# Side-chain substitutions in an antibody Fv modelled against a copper-binding protein

The starting design is an antibody Fv that sits mainly on the strands and adjoining loops of a copper-binding protein from Pelistega europaea. All structures here are computed, and every outcome is a predicted shift in binding, never a measurement.

Target sequence: MKTALLVATASLSAVVYAQQQTTIKGEVRRIDLDKGKIAIKQDAVSDFKLPAMTLMYEVNKGLLNGVKAGDKVKFTATQQNNRYIINEIKVDN

Starting design: VH: EVQLVESGGGLVQPGGSLRLSCAASGFTFRVGMMHWVRQAPGKGLEWVAYIQVLTTWTSYADSVKGRFTISADTSKNTAYLQMNSLRAEDTAVYYCARFDFDDDDTELREYWGQGTLVTVSS VL: DIQMTQSPSSLSASVGDRVTITCRASQSVSDFVAWYQQKPGKAPKLLIYSSKEKQSGVPSRFSGSRSGTDFTLTISSLQPEDFATYYCQQLSISPKTFGQGTKVEIK

Backbone model:
């Protein structure tokens, strides 16, 4: 579900280009904090038309507190052309 | 059957440019990792660059940063190495290779081309 | 960059000998080390991945092991076709560095 745009007046322009966002489960393989990147082994992601694979995601390093290699995670991500960007992530115990 | 075929090698003067191609078949190119590895005559292997095709994320050896560019064209199932500002020390056989670093696969999917010779000489 | 210090640089051995080649990583690379065989004029061939996993079709005499940052390729009974140069490679952190190689010569 995309946002029921609560900011009605400006949101018409924002809705013109809706980006695909999806929730994914996976396992953290590698973290590169300096480059803001994380490799996650994931099952197939139908919203991105991807098979099961390990994918390099962009991520704001502030989201990675307490996240380490080997962790099982649940996260939301957006695909923007060839960029795959994590919006939220947490360890999935 | 997986095949990787390099082309575009040859003789070039120092400071010149050359573009290598690596035509791929027999696997799903879009989700692959493509690498270039070189070997100077009588020397060991040197990793040059990789691209994760899906994300276009790249990485380079320090010896080639700023001079070489790896790229991929999914419509042609081909990876490229654009080599600019060539030096004598870039003389080598250049191999393209596909290998993923997904550790859960019971068999690493690793394939190499036959190599293409680049000679940088005045 | 991670250095992969491979030793020995060359060795001579007889058919049937046990051959051991080592690589030391300059920092942790976890299990992400591969071993390759290369014969003159040919592309490298993968033998071992993830430090100890044998690639399909590789003879049982080849094995890999890890102890911390030390990695070992063992050929338990050297055969004539094992005359080659062997390389380790770390695949953890870019640049994905190779060791300098070990040339195995059969007497």
């Amino acid at each position: 579900m995309k946002t029921a745009l609560l900011v009605a007046t400006a949101s018409l322009s924002a809705v013109v280009y809706a980006q695909q966002q999806t929730t994914i489960k996976g396992e953290v393989r590698r973290i590169d904090l300096d480059k803001g990147k994380i490799a996650i082994k994931q099952d197939a992601v139908s919203d991105f038309k991807l098979p099961a694979m390990t994918l390099m995601y962009e991520v704001n390093k502030g989201l990675l507190n307490g996240v380490k290699a080997g962790d099982k995670v649940k996260f939301t991500a957006t695909q923007q052309n060839n960029r795959y960007i994590i919006n939220e992530i947490k360890v999935d115990n | 059957e997986v095949q990787l075929v390099e082309s575009g090698g040859g003789l070039v003067q120092p400071g010149g440019s050359l573009r290598l191609s690596c035509a791929a078949s027999g696997f799903t190119f879009r989700v692959g990792m493509m690498h270039w590895v070189r070997q100077a005559p009588g020397k060991g292997l040197e990793w040059v660059a990789y691209i994760q095709v899906l994300t276009t994320w790249t990485s380079y050896a320090d010896s080639v940063k700023g001079r070489f560019t790896i790229s991929a064209d999914t419509s042609k199932n081909t990876a490229y190495l654009q080599m600019n500002s060539l030096r004598a020390e870039d003389t080598a056989v250049y191999y393209c290779a596909r290998f993923d670093f997904d550790d859960d696969d019971t068999e690493l999917r690793e394939y190499w081309g036959q190599g293409t010779l680049v000679t940088v000489s005045s | 960059d991670i250095q992969m210090t491979q030793s020995p640089s060359s060795l001579s051995a007889s058919v049937g000998d046990r051959v051991t080649i080592t690589c030391r990583a300059s920092q942790s690379v976890s299990d992400f080390v591969a071993w390759y065989q290369q014969k003159p004029g040919k592309a490298p061939k993968l033998l071992i991945y993830s430090s100890k996993e044998k690639q399909s079709g590789v003879p049982s005499r080849f094995s890999g092991s890890r102890s911390g940052t030390d990695f070992t390729l063992t050929i338990s009974s050297l055969q004539p076709e094992d005359f080659a140069t062997y390389y380790c490679q770390q695949l953890s952190i870019s640049p994905k560095t190779f060791g300098q190689g070990t040339k195995v010569e059969i007497k």

Numbering is sequential along each chain. Binder residues carry the prefix VH or VL, and all others belong to the target.

In CDR-H2, VH L54 and VH T55 rest on target L55 and Y84, VH Q52 hydrogen bonds to the backbone of target T54, and VH W57 lies against K37. VH V31 covers P51 and M53, VH F101 and VL F32 meet target R30, and VH D104 forms a salt bridge with K41. Each round is compared with the baseline, the best design up to that point.

## Round 1

The VH L54M/F101N/D103K/D104P variant is predicted to bind more weakly than the starting design. It has no reliable pose, so only the old contacts can be read. VH L54 sat among target L50, M53, L55 and Y84, VH F101 covered R30, and VH D104 paired with K41. Removing two acids and adding a lysine may suit this basic surface poorly, but no substitution can be singled out.

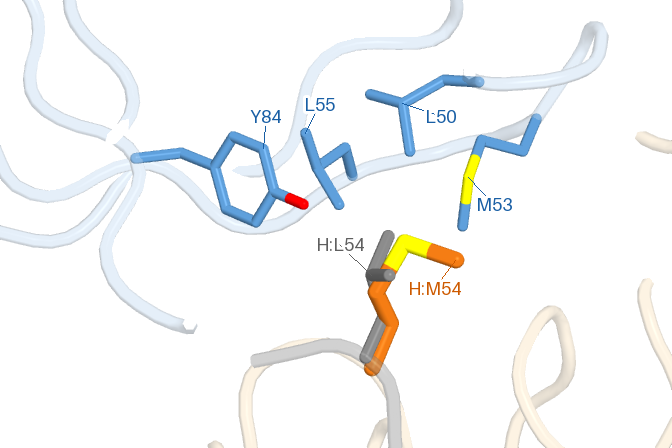
VH L54M beside target L50, M53, L55 and Y84, with the old side chain gray, the new one orange and target residues blue. Each close-up shows one of several predicted models, with close polar atoms joined by dashes; only those that persist from model to model count as bonds in the text.

## Round 2

With VH L54F/D102S, the Fv is predicted to bind much more weakly, and its placement becomes uncertain. VH D102 only grazed target T54, whereas VH L54 lay within the hydrophobic patch. A rigid phenyl ring may be too bulky there, although the lost CDR-H3 charge could also matter.

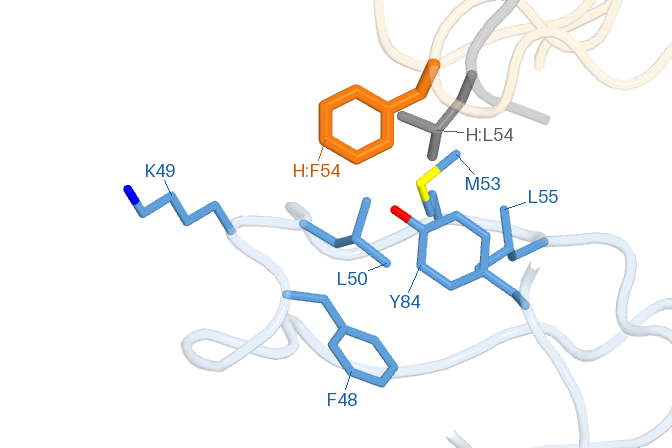
VH L54F with target F48, K49, L50, M53, L55 and Y84.

## Round 3

VH L54E/T55I is also predicted to bind far more weakly, with no dependable pose. Both original residues touched target L55 and Y84. Glutamate would pay to shed its water beside these groups, and isoleucine replaces the threonine hydroxyl with extra hydrocarbon. Either could disturb CDR-H2.

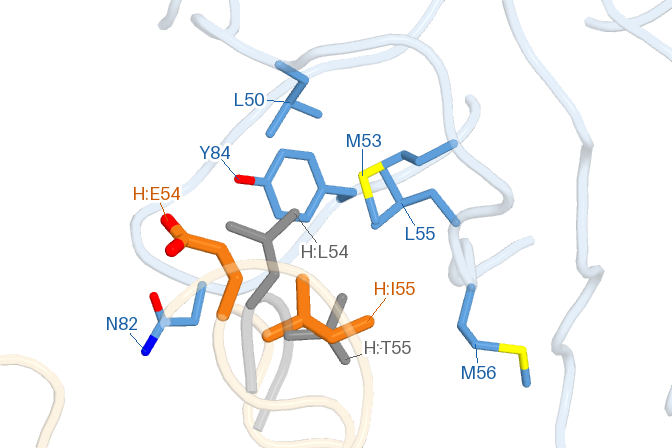
VH L54E/T55I laid onto the earlier design's pose, near target L50, M53, L55, M56, N82 and Y84.

## Round 4

Weaker binding is predicted for VH R30G/F101S. VH R30 only brushed target K49 and L50, while VH F101 lay on target R30. The variant cannot be placed with confidence. Lost packing or a looser CDR-H1 backbone might be responsible.

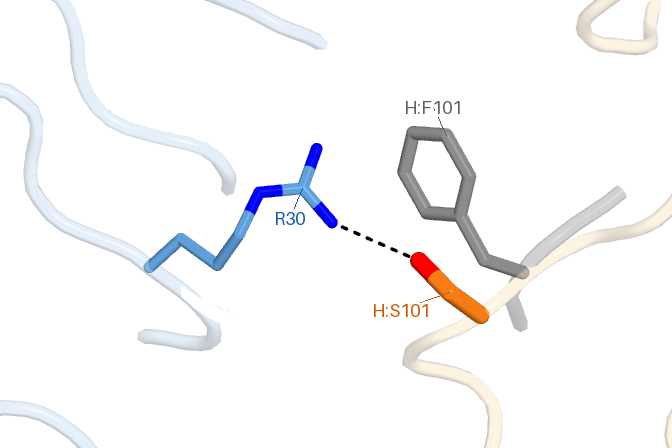
VH F101S next to target R30.

## Round 5

VH V31W/L54F is predicted to bind much more weakly and yields no trustworthy pose. The original valine and leucine shared target M53, so two large rings may crowd one patch. VH L54F has now appeared in two steep declines, which casts suspicion on it and leaves the tryptophan's effect unknown.

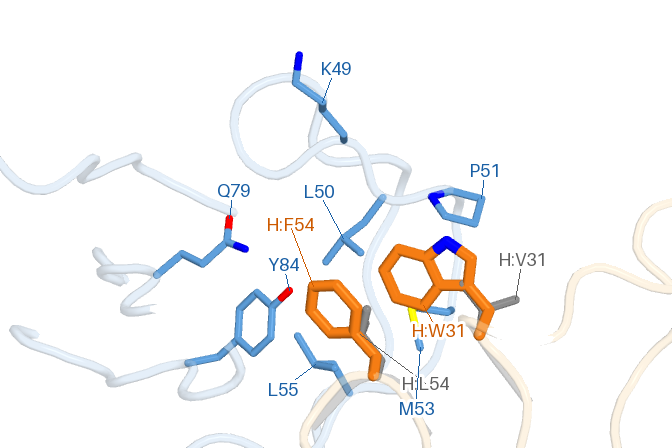
VH V31W/L54F laid onto the earlier design's pose, among target K49, L50, P51, M53, L55, Q79 and Y84.

## Round 6

VH V31F/L54T/D104E together with VL K96F is predicted to bind more tightly, and all four substitutions enter the baseline. VH F31 keeps P51 and reaches L50 in place of M53. The smaller VH T54 gives up L50 and M53 but holds L55 and Y84, so it plausibly makes room for the ring.

VH E104 loses the salt bridge to K41, and VL F96, like the lysine before it, makes no lasting contact. The VL S92 backbone gains a hydrogen bond to target R30. The improvement belongs to the set as a whole.

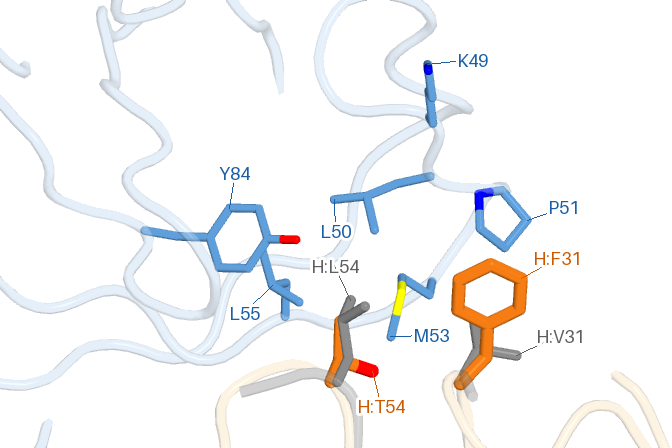
VH V31F/L54T with target K49, L50, P51, M53, L55 and Y84.

## Round 7

Combining VH W57S with VL S94E gives a design predicted to bind far more weakly, without a credible pose. VH W57 lay against K35 and K37, and VL S94 hydrogen bonded to K35. An indole offers a broad face to the hydrocarbon stems of lysines, which serine cannot replace. That loss is a plausible cause, though the substitutions are untested separately.

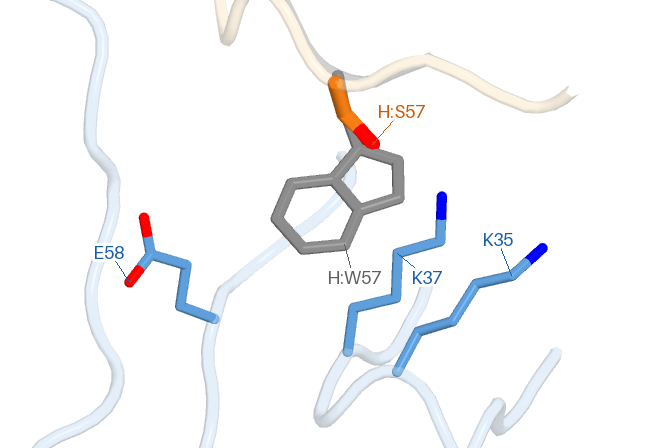
VH W57S laid onto the earlier design's pose, beside target K35, K37 and E58.

## Round 8

VL F32Y/S94E is predicted to bind more tightly and becomes the baseline. VL E94 exchanges the serine's hydrogen bond to K35 for salt bridges with target R30 and K37, despite lying near the acidic D32. VL Y32 stays on R29 but leaves R30, which gains a hydrogen bond from VH Y50 while losing its links to VH D102 and the VL L91 backbone.

Charge complementarity probably helps. Since VL S94E is acceptable here, VH W57S is the likelier cause of the decline in round 7.

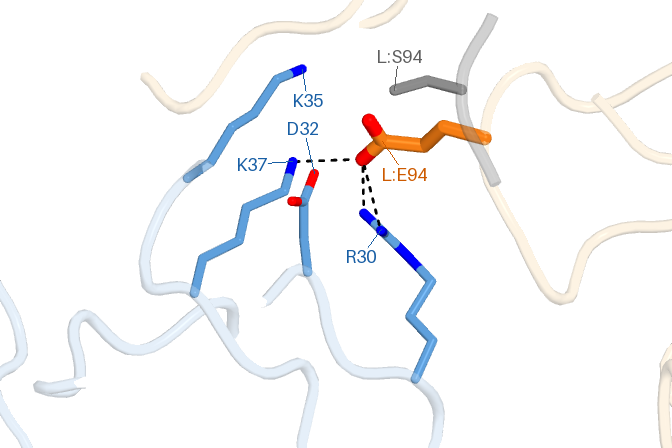
VL S94E among target R30, D32, K35 and K37.

## Round 9

A large predicted weakening follows VH T55S/D100E/F101I with VL S92K, and the pose is unresolved. Of the original residues, only VH T55 made substantial contact, with L55 and Y84. Serine lacks its methyl group, and a lysine at VL 92 would bring positive charge near target R30. Both explanations remain conjecture.

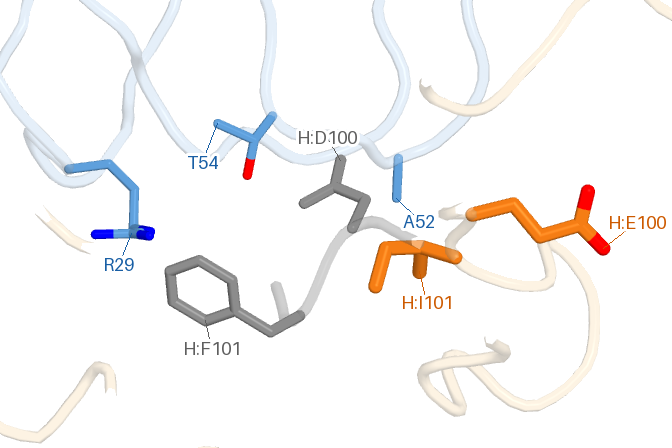
VH D100E/F101I laid onto the earlier design's pose, near target R29, A52 and T54.

## Round 10

VH F101T with VL L91Y is predicted to bind about as well as the baseline, which is retained. VH F101 by now only skims R29, and threonine makes similarly light contact with R29 and target T54. VL Y91 rests on R29, where leucine had no steady partner, without net benefit. Both positions appear to have some latitude.

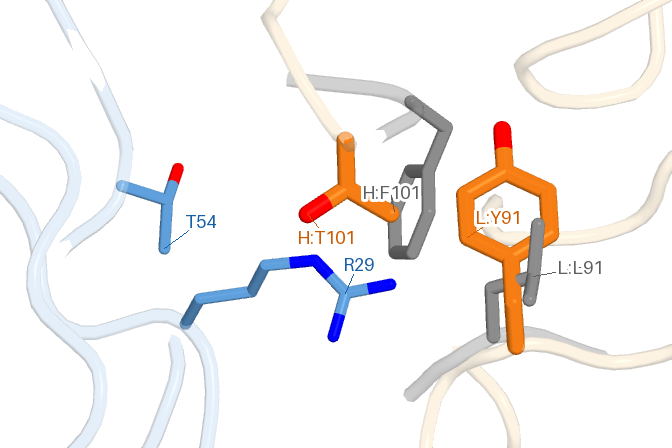
VH F101T and VL L91Y with target R29 and T54.

## Round 11

The VH Q52V/D102L variant is predicted to bind far more weakly, and no pose is convincing. VH Q52 hydrogen bonded to the backbone of target T54 and M56, while VH D102 lay against R29 and K41 and formed a salt bridge with R29. Hydrocarbon side chains can supply neither kind of bond, which probably leaves these polar target groups unsatisfied.

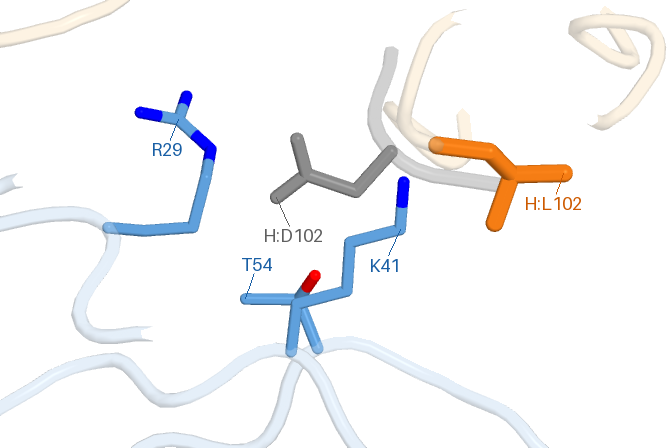
VH D102L laid onto the earlier design's pose, beside target R29, K41 and T54.

## Round 12

For VH T55Y/W57K, the prediction is again much weaker binding with an uncertain pose. VH T55 fitted against L55 and Y84, and VH W57 spanned K37, M56 and E58. Tyrosine may be too large for the first site, while lysine removes the ring from the second and could repel K37.

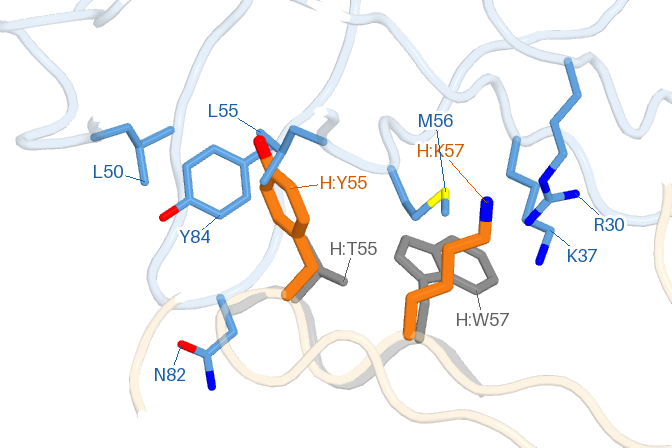
VH T55Y/W57K laid onto the earlier design's pose, with target R30, K37, L50, L55, M56, N82 and Y84.

## Round 13

VL Y32E/S92G is predicted to bind more tightly, and both substitutions are carried forward. Tyrosine merely leaned on R29, whereas VL E32 forms a salt bridge with it. VL G92, like the serine, scarcely reaches target R30.

Elsewhere, VH F31 gains M53 and VH M33 meets M56, while R30 loses its bonds to VH Y50 and VL E94. The new charge pair is an attractive explanation, but the glycine and the repacking may contribute.

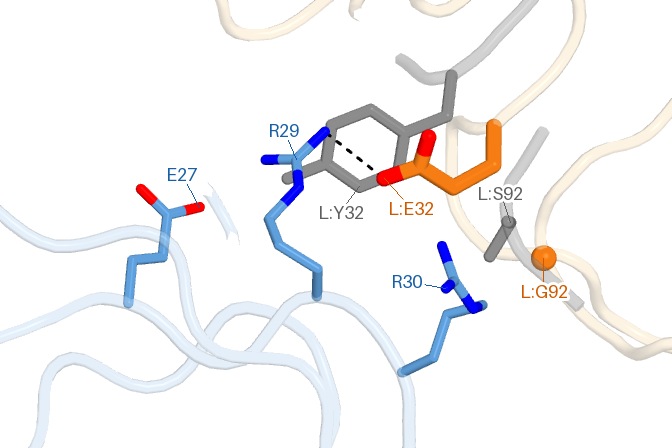
VL Y32E/S92G near target E27, R29 and R30.

## Round 14

VL L91F/E94F is predicted to bind more weakly. VL F94 lies against target R30, D32 and M56 but gives up the glutamate's salt bridges, now with K35 and K37. VH M33 and VH Y50 lose M56, and VH Y50 also loses its hydrogen bond to K37.

The VL F91 backbone bonds to R30, and VH D102 gains contacts with target R30, K41 and T54. These additions apparently cannot offset the losses around the lysines and M56.

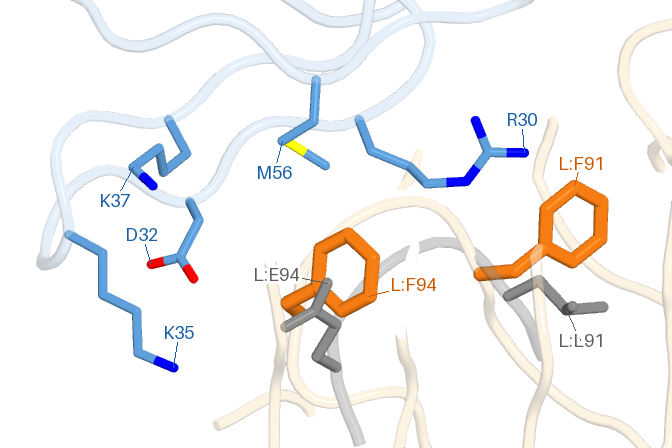
VL L91F/E94F with target R30, D32, K35, K37 and M56.

## Round 15

With VH W57S and VL E94S, the Fv is predicted to bind much more weakly, and it shifts on the target. VH S57 hydrogen bonds to K37 but no longer covers M56 or E58, and VL S94 has no stable partner. VH F31 also slips off L50 and M53, and VH M33 off M56. The two original side chains may thus help position the whole Fv.

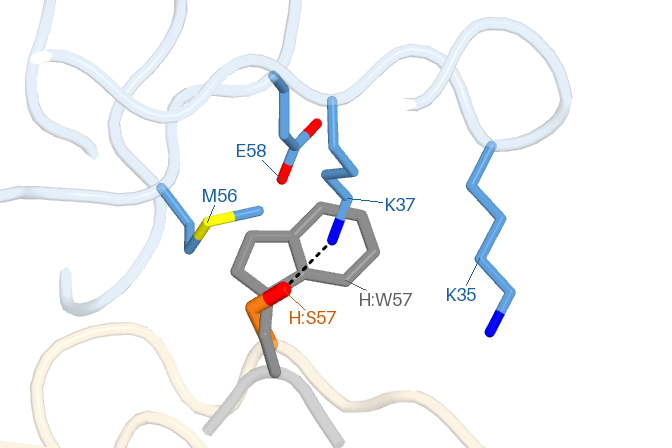
VH W57S beside target K35, K37, M56 and E58.

## Round 16

VH M33L with VL E32Y is predicted to bind far more weakly. The shorter, branched leucine loses M56, and tyrosine replaces the salt bridge to R29 with a hydrogen bond and packing. VH F31 loses M53, and VH D102 its hydrogen bond to target T54. The result agrees with round 13 in favoring glutamate at VL 32, although the methionine's removal may account for much of it.

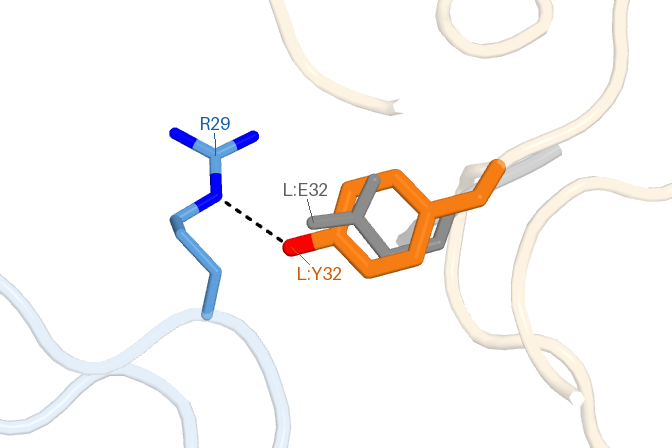
VL E32Y next to target R29.

## What the target wants from a binder

The best design is that of round 13, which carries VH V31F/L54T/D104E and VL F32E/S92G/S94E/K96F. It is predicted to bind far more tightly than the starting design, with a confidently modelled interface.

Final design: VH: EVQLVESGGGLVQPGGSLRLSCAASGFTFRFGMMHWVRQAPGKGLEWVAYIQVTTTWTSYADSVKGRFTISADTSKNTAYLQMNSLRAEDTAVYYCARFDFDDEDTELREYWGQGTLVTVSS VL: DIQMTQSPSSLSASVGDRVTITCRASQSVSDEVAWYQQKPGKAPKLLIYSSKEKQSGVPSRFSGSRSGTDFTLTISSLQPEDFATYYCQQLGIEPFTFGQGTKVEIK

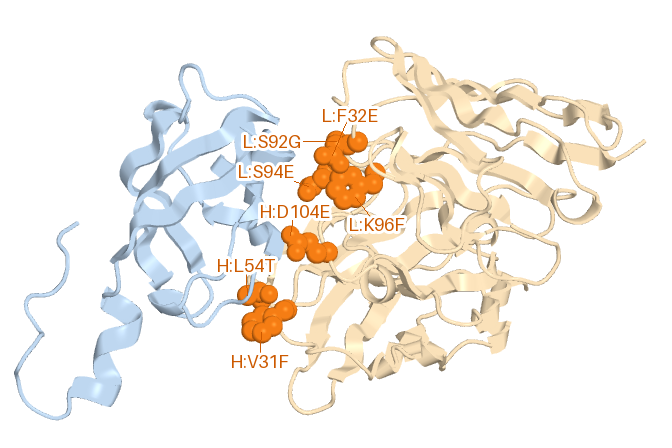
The whole final complex, with the target pale blue, the binder pale orange and side chains that differ from the start as orange spheres.

Because substitutions were always combined, the preferences at individual positions are inferences. On the hydrophobic patch, the predictions favor phenylalanine at VH 31 over target L50, P51 and M53, alongside compact threonines at VH 54 and VH 55 against L55 and Y84. Around target M56, they favor keeping VH Q52 for its backbone hydrogen bonds, VH W57 for its broad ring, and VH M33 and VH Y50 for packing.

Along the basic edge, the predictions favor acids: VL E32 and VH D102 at R29, and VL E94 at K35 and K37. They disfavor variants that remove these acids, replace VH W57 or VH Q52, or put bulky rings at VH 54 or VH 55. Extra contacts alone do not ensure tighter predicted binding, and the modelled interface does best when fitted packing and complementary charge are kept together.